# Fitting an antibody to the charged surface of TdcF

A surface that mixes acidic, basic and nonpolar side chains poses a chemical problem: a binder must cover the greasy patches while replacing the water it strips from charged groups. Here an antibody Fv faces such a site on TdcF, a reactive intermediate deaminase from Bacteroidota. All structures and effects on binding are computed predictions, not measurements.

Target sequence: MKHKILTEKAPQPSGNYSQAIQVENLVFISGQLPIKDNILLLDDHHNACRQCLENISNICIAAGGTINDIVKLNVYYTDVNYSIALDEVITEFFEAPFPARIRLGVTVISKGAKIEIDAIMCKKK

Starting antibody: VH: QVQLVQSGAEVKKPGASVKVSCKASGYTFTRYSINWVRQAPRQGLEWMGMIYPSSGATRYAQKFKDRVTMTRDTSTSTVYMELSSLRSEDTAVYYCARFAWYITPDGGRDYWGQGTLVTVSS VL: DIVMTQTPLSLSVTPGQPASISCRSSESLLEDDGFNSLYWYLHKPGQPPQLLIYLASYRASGVPDRFSGSGSGTDFTLKISRVEAEDVGVYYCMQRGGGRFTFGGGTKVEIK

Predicted starting complex, target first:
Amino acid sequence: MKHKILTEKAPQPSGNYSQAIQVENLVFISGQLPIKDNILLLDDHHNACRQCLENISNICIAAGGTINDIVKLNVYYTDVNYSIALDEVITEFFEAPFPARIRLGVTVISKGAKIEIDAIMCKKK
Amino acid sequence: QVQLVQSGAEVKKPGASVKVSCKASGYTFTRYSINWVRQAPRQGLEWMGMIYPSSGATRYAQKFKDRVTMTRDTSTSTVYMELSSLRSEDTAVYYCARFAWYITPDGGRDYWGQGTLVTVSS
Amino acid sequence: DIVMTQTPLSLSVTPGQPASISCRSSESLLEDDGFNSLYWYLHKPGQPPQLLIYLASYRASGVPDRFSGSGSGTDFTLKISRVEAEDVGVYYCMQRGGGRFTFGGGTKVEIK
């Protein structure tokens, strides 16, 4: 059975999707844009990466865990420097073993964002 | 102008601790990590660890993890590196640095402190 | 931790001649976005280390074009096309791909 996860500490869904969905001990987190207080963070690579991960972290907390419970990250960027900045920023949030990951350069991200990150969380029993 | 200014040289006895400061200016302090690197006489460069001023999170080299502590004070834009249980082989110049990461048209640029000589002698 | 091995340990070079320094890592430094987390430094006595090359092949700000970096995965090379007097010092490679950073042992470059 699907359970909806929602926190006011991350951007609200703006369409027919959930912020996150829990099935058993897995939590599927929607793509997080670098938005804080309804403002899209552009042109600062580190801050944009950090904000995406902070939004994910707040959703993990709302799901009853922490960002250290993330097992998969999917990263999408329109400017390669966002991907490079993530290499530094990711070590701020994670220790080894790091989450499984894919990174893809894409043409367009919604709202004009330059990076978007989604994630899969595995809650401890 | 980005600048990292370190505290002055220190002389310590074996078994003591040393705390070196690194004051940052000319940029938003919380945006970038600060790394610590040392060089002992006639030896190579060693990375000791780093701190993220935004969160205070740290990452230490395995060799130093049990003896090093890095902290920051965001109100003064200052990072501290404390090395405990000093030995004579800890005699070195200690540097703080903000590392380049980006691909830019003008090229990347590191910013380094001037270095702090720590001498450990009986 | 990732071990970085540099060769040679030292070079004595006639001014105007090329020099080449090798760096090998115990693990691949190639990231999943196609960039190598490998950096080259020059360290001169009495000065902080100077970044020369970042991401294996990108020249840092203010670095002359006689310096170039190449390689991928575990094998990397720094080349100086024409060695000049100001190039004297100890060269280090450094990795940032393992979560904890490590330097190579260094290569001393001298003018003969």

Antibody residues are marked HC (heavy chain) or LC (light chain), and unmarked residues belong to the target. Numbering is sequential along each chain. Each trial modifies the best design so far and is compared with it, and only improvements carry forward.

## HC CDR2 and LC CDR1

Trial 1. Does HC serine 55 to glycine leave predicted binding unchanged?

Result: No, it goes down. The serine hydrogen-bonds to target Glu92, and glycine has no hydroxyl to offer. That loss may explain the drop, although the variant cannot be placed reliably.

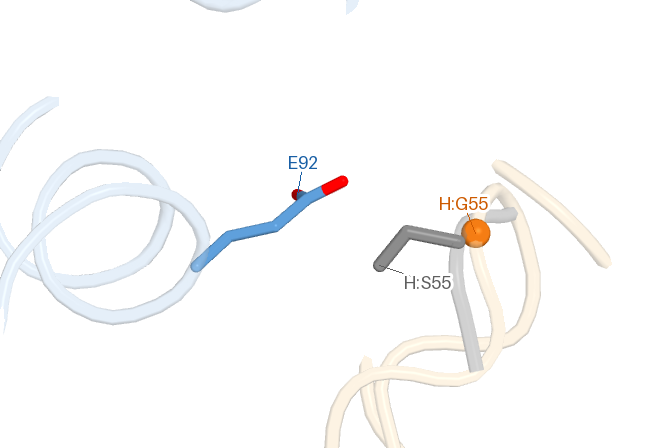
HC serine 55 to glycine near Glu92, with the old side chain gray, the new residue orange and the target blue. Here and below, any dashes link polar atoms that lie close in one sampled model; a bond that most other predictions lack is treated as absent in the text.

Trial 2. How do HC isoleucine 103 to aspartate, LC glutamate 31 to aspartate, LC aspartate 33 to tyrosine and LC phenylalanine 35 to tyrosine together affect recognition?

Result: Predicted recognition suffers. Originally, HC Ile103 and LC Phe35 cover nonpolar Ile84, while LC Glu31 and LC Asp33 pair with Arg101 and Arg103, respectively. Both patches may be disturbed, but the new pose is uncertain and no single mutation can be blamed.

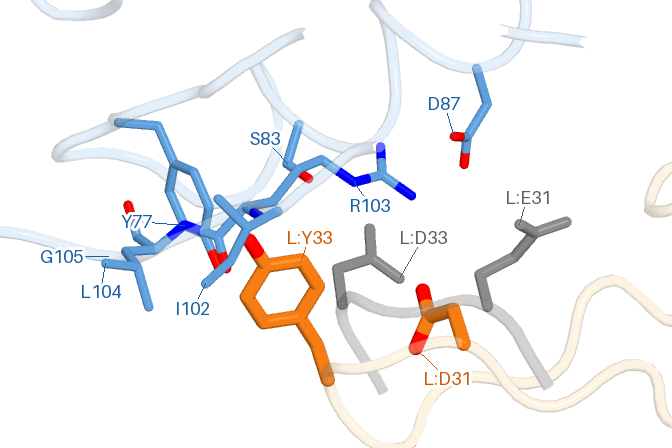
LC aspartate 33 to tyrosine and LC glutamate 31 to aspartate, overlaid on the earlier pose near Ser83, Asp87 and Arg103.

Trial 3. True or false: combining HC serine 55 to aspartate, HC tyrosine 102 to arginine, LC aspartate 33 to leucine and LC glycine 99 to isoleucine would boost affinity.

Result: False; predicted affinity goes down. Leucine cannot keep the salt bridge from LC Asp33 to Arg103, and HC Asp55 would bring like charge toward Glu92. With simultaneous changes and no dependable structure, these remain possible causes.

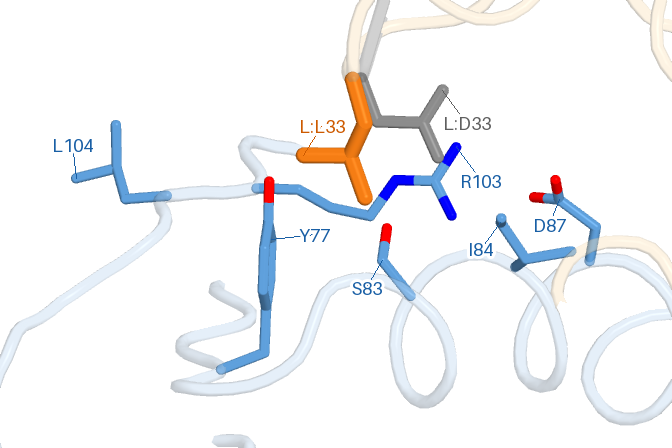
LC aspartate 33 to leucine, overlaid on the earlier pose near Ser83, Asp87 and Arg103.

Trial 4. What does HC arginine 59 to glutamine do to binding?

Result: It impairs predicted binding. The arginine hydrogen-bonds to the backbone of Thr91 and Phe94 and lies against Glu95. Shorter, neutral glutamine probably suits this acidic edge less well, though its placement is unresolved.

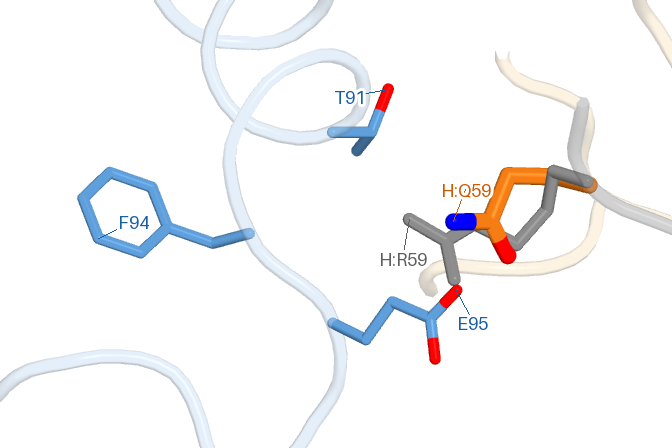
HC arginine 59 to glutamine beside Thr91, Phe94 and Glu95.

Trial 5. Assume LC serine 37 to tyrosine is introduced. Is binding predicted to drop?

Result: No, it is predicted to rise, and the mutation is kept. Serine makes no lasting contact, whereas tyrosine reaches Asp87. HC Trp101 also settles against Ile84. The added packing apparently outweighs HC Tyr102 losing its hold on His46.

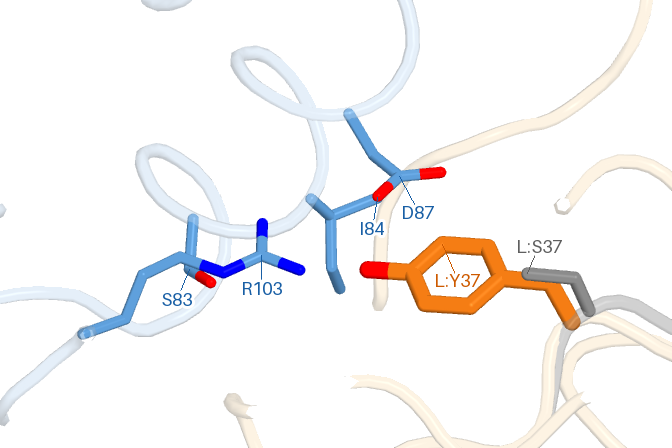
LC serine 37 to tyrosine beside Ser83, Ile84, Asp87 and Arg103.

## The helical face from Val80 to Glu92

Trial 6. Does HC tyrosine 102 to phenylalanine compromise binding relative to the best design so far?

Result: Yes, predicted binding falls steeply. The tyrosine rests against His45, Asn81 and Ala85, and removing its hydroxyl leaves no convincing pose. The position may prefer a polar tip, but the tyrosine has no steady hydrogen bond to the target in this design, so the contacts do not explain so large a loss.

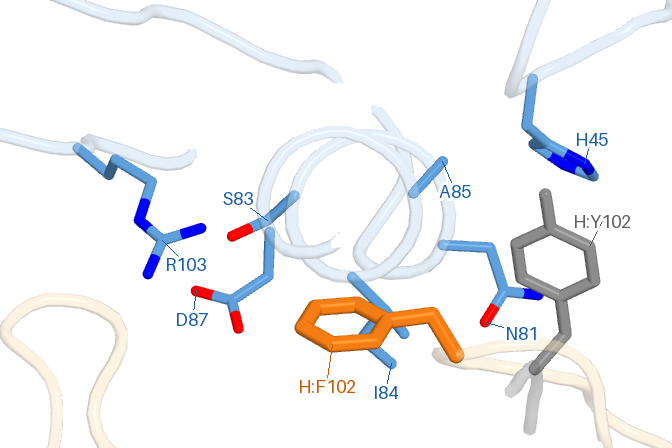
HC tyrosine 102 to phenylalanine, overlaid on the earlier pose near His45, Asn81 and Ala85.

Trial 7. Does HC tyrosine 52 to glutamate leave binding unchanged?

Result: No, modelled binding goes down sharply. The tyrosine lies across Glu88 and Glu92 and hydrogen-bonds to Thr91 and the Glu88 backbone. The variant's geometry is uncertain, but glutamate likely sacrifices ring packing while repelling its acidic neighbours.

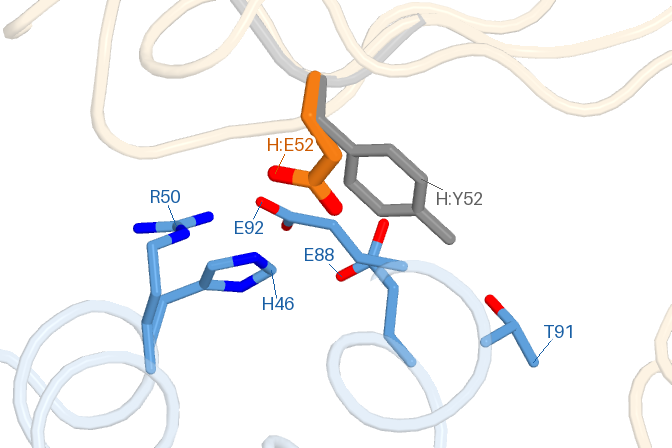
HC tyrosine 52 to glutamate, overlaid on the earlier pose near Glu88, Thr91 and Glu92.

Trial 8. How does LC phenylalanine 35 to threonine affect recognition of the target?

Result: Predicted recognition looks essentially the same, so phenylalanine stays. Its ring covers Val80 and Ile84, which threonine only grazes. Shifts elsewhere, including a new salt bridge from HC Arg31 to Asp43, may compensate.

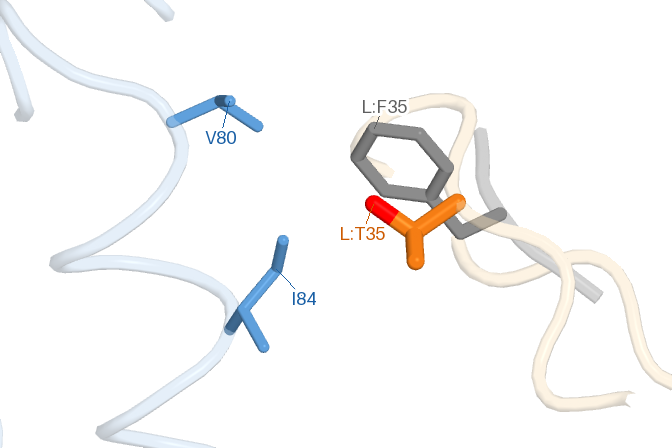
LC phenylalanine 35 to threonine beside Val80 and Ile84.

Trial 9. True or false: HC serine 33 to tyrosine would boost affinity.

Result: False; computed affinity goes far down. The small serine hydrogen-bonds to Glu88. A bulky ring probably cannot fit the same space, although there is no trustworthy pose to confirm a clash.

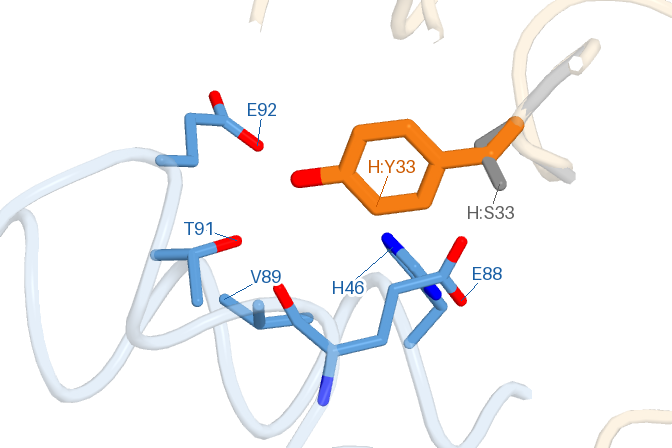
HC serine 33 to tyrosine, overlaid on the earlier pose near His46, Glu88 and Glu92.

Trial 10. What does HC tyrosine 52 to phenylalanine do to binding?

Result: It greatly enhances predicted binding and carries forward. The hydroxyl's hydrogen bonds disappear, but the ring sits against Glu88, Thr91 and Glu92. Nearby, HC Arg31 gains a backbone hydrogen bond to Arg50, HC Ser54 leans on Arg50, and HC Tyr32 meets His46, while HC Ala57 and HC Arg59 lose some packing. Together with trial 7, this suggests that the ring is what matters, and that the hydroxyl may hinder a closer fit.

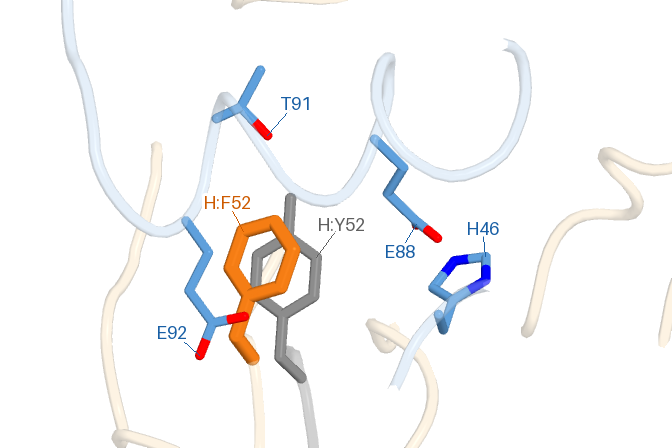
HC tyrosine 52 to phenylalanine beside His46, Glu88, Thr91 and Glu92.

## The heavy-chain loops around His45 and His46

Trial 11. Assume HC arginine 31 to serine, HC serine 54 to asparagine, HC tyrosine 102 to aspartate and LC glutamate 31 to aspartate are introduced. Is binding predicted to drop?

Result: No, it is predicted to stay level, and the set is not kept. HC Ser31 trades a salt bridge with Asp44 for hydrogen bonds to Asp44 and Asn47. HC Asn54 keeps the hydrogen bond to Glu92 but loses that to Arg50. HC Asp102 gives up the histidine contacts, while LC Asp31 still pairs with Arg101 and Arg103. Gains, including closer contact between HC Ser33 and Glu88, may offset the losses.

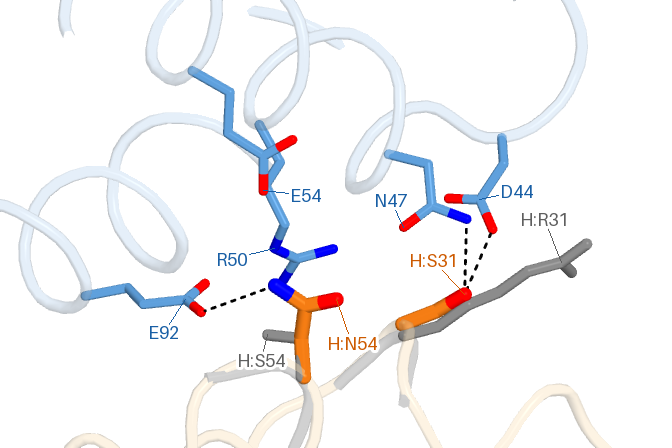
HC arginine 31 to serine and HC serine 54 to asparagine beside Asp44, Asn47, Arg50 and Glu92.

Trial 12. Does HC tyrosine 102 to glutamate compromise binding relative to the best design so far?

Result: No, predicted binding matches it, so the design is unchanged. By now the tyrosine again hydrogen-bonds to His46. Glutamate bonds to both His45 and His46 and still lies against Asn81. Unlike phenylalanine in trial 6, it offers a polar tip, which seems to make the ring dispensable.

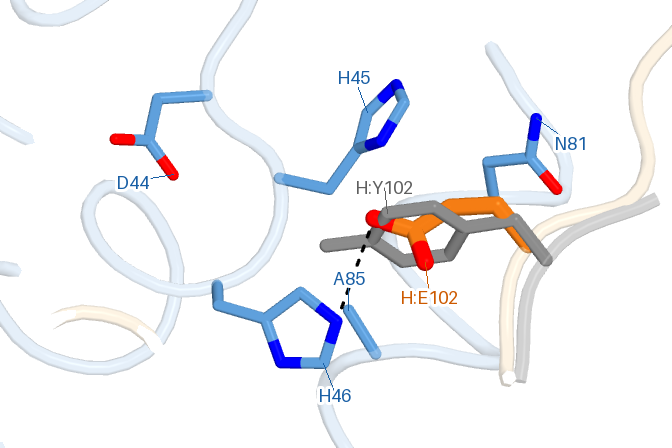
HC tyrosine 102 to glutamate beside His45, His46 and Asn81.

Trial 13. Does HC tryptophan 101 to serine leave binding unchanged?

Result: No, predicted binding drops heavily. The tryptophan spans His46, Ile84 and Glu88 and donates a hydrogen bond to Glu88. Serine is presumably too small to bridge them, and the variant finds no well-defined position on the target.

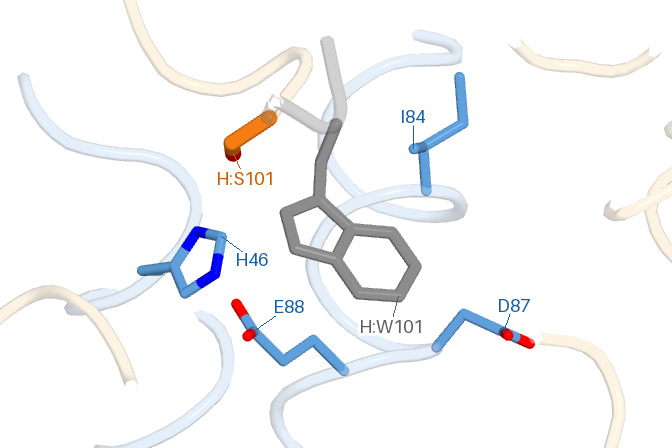
HC tryptophan 101 to serine, overlaid on the earlier pose near His46, Ile84 and Glu88.

Trial 14. How do HC arginine 31 to serine, HC alanine 57 to valine, HC tyrosine 102 to glutamate and LC phenylalanine 101 to tyrosine together affect recognition?

Result: Predicted recognition improves, and all four are kept. HC Ser31 hydrogen-bonds to Asp44 and Asn47, and HC Glu102 to His45 and His46. HC Val57 presses against Glu92, which alanine hardly reached, while LC Tyr101 newly brushes Glu88 and Thr91. The backbones of HC Thr30 and HC Ser33 gain hydrogen bonds to Arg50 and Glu88, respectively. The glutamate alone was neutral, so the gain probably involves the other mutations, but none can be singled out.

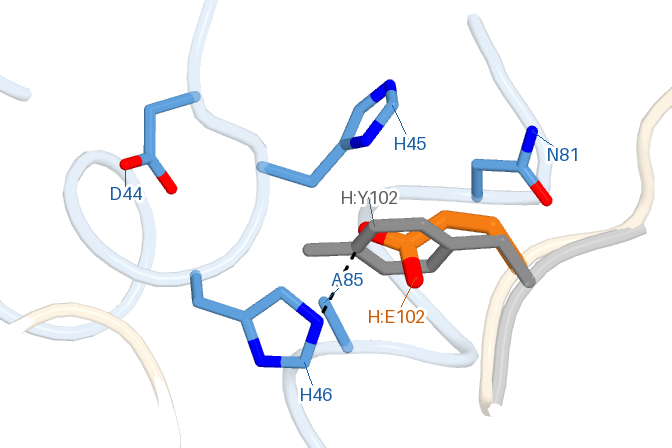
HC tyrosine 102 to glutamate beside Asp44, His45, His46 and Asn81.

## LC CDR1 at Asp87, Arg101 and Arg103

Trial 15. True or false: LC glutamate 31 to asparagine would boost affinity.

Result: False; predicted affinity stays level, and glutamate remains. It forms salt bridges with Arg101 and Arg103 but sits near the like charge of Asp87. Asparagine instead hydrogen-bonds to Asp87 and Arg101, so relieved repulsion may balance lost attraction.

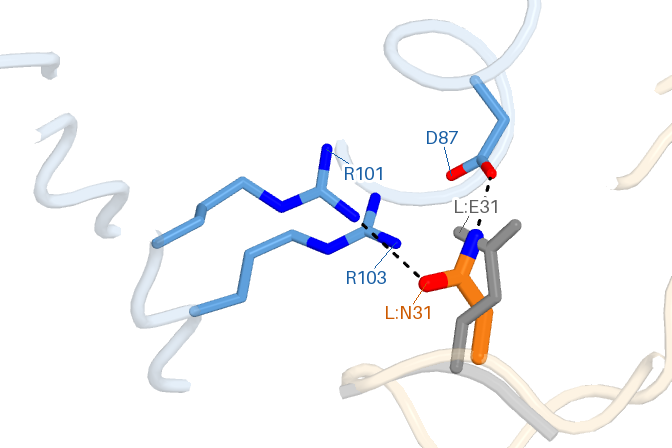
LC glutamate 31 to asparagine beside Asp87, Arg101 and Arg103.

Trial 16. What does LC glutamate 31 to glutamine do to binding?

Result: It leaves predicted binding about unchanged and is not adopted. Glutamine replaces the salt bridges with a hydrogen bond to Arg101 and removes the charge near Asp87, plausibly the same trade that asparagine makes.

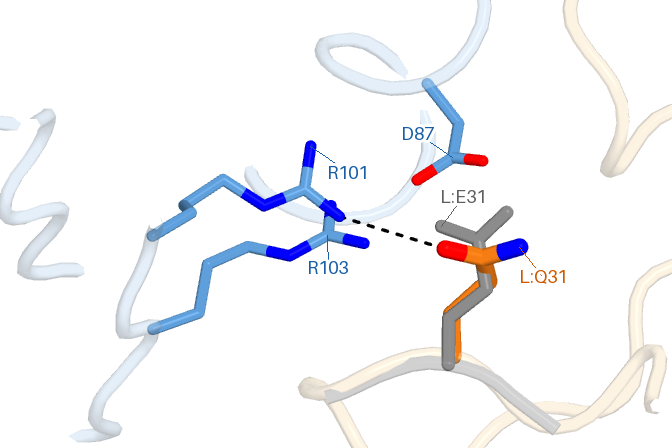
LC glutamate 31 to glutamine beside Asp87, Arg101 and Arg103.

## The whole interface

The best design overall comes from trial 14 and is predicted to bind far better than the start. It carries HC Ser31, HC Phe52, HC Val57, HC Glu102, LC Tyr37 and LC Tyr101.

Final antibody: VH: QVQLVQSGAEVKKPGASVKVSCKASGYTFTSYSINWVRQAPRQGLEWMGMIFPSSGVTRYAQKFKDRVTMTRDTSTSTVYMELSSLRSEDTAVYYCARFAWEITPDGGRDYWGQGTLVTVSS VL: DIVMTQTPLSLSVTPGQPASISCRSSESLLEDDGFNYLYWYLHKPGQPPQLLIYLASYRASGVPDRFSGSGSGTDFTLKISRVEAEDVGVYYCMQRGGGRYTFGGGTKVEIK

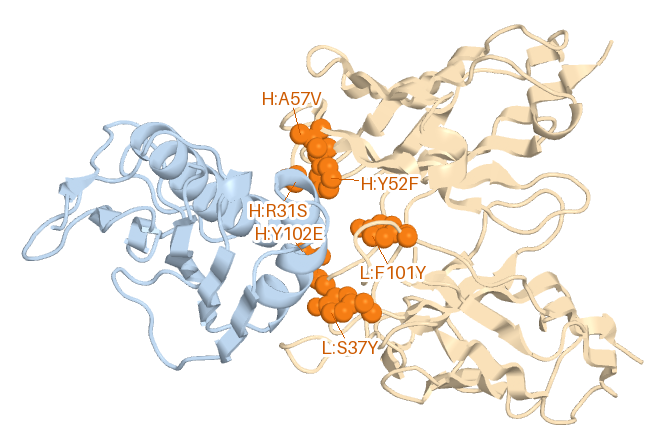
The final complex, with the target pale blue, the antibody pale orange and side chains that differ from the start as orange spheres.

The predictions favor aromatic rings along the target's helical face: HC Phe52 against Glu88, Thr91 and Glu92, HC Trp101 across His46, Ile84 and Glu88, and LC Tyr37 against Ile84 and Asp87. Around them, they favor small hydrogen-bonding side chains at HC 33 and HC 55, and the long reach of HC Arg59 toward Thr91 and Glu95. HC 102 appears to suit a polar tip, from tyrosine or an acid, near the histidines. An acidic LC CDR1 complements Arg101 and Arg103, although LC 31 accepts neutral amides and LC 35 can do without its ring.

The changes to avoid, by these predictions, are an acid at HC 52, bulk at HC 33, phenylalanine at HC 102, and trimming the side chains of HC Ser55, HC Arg59 or HC Trp101.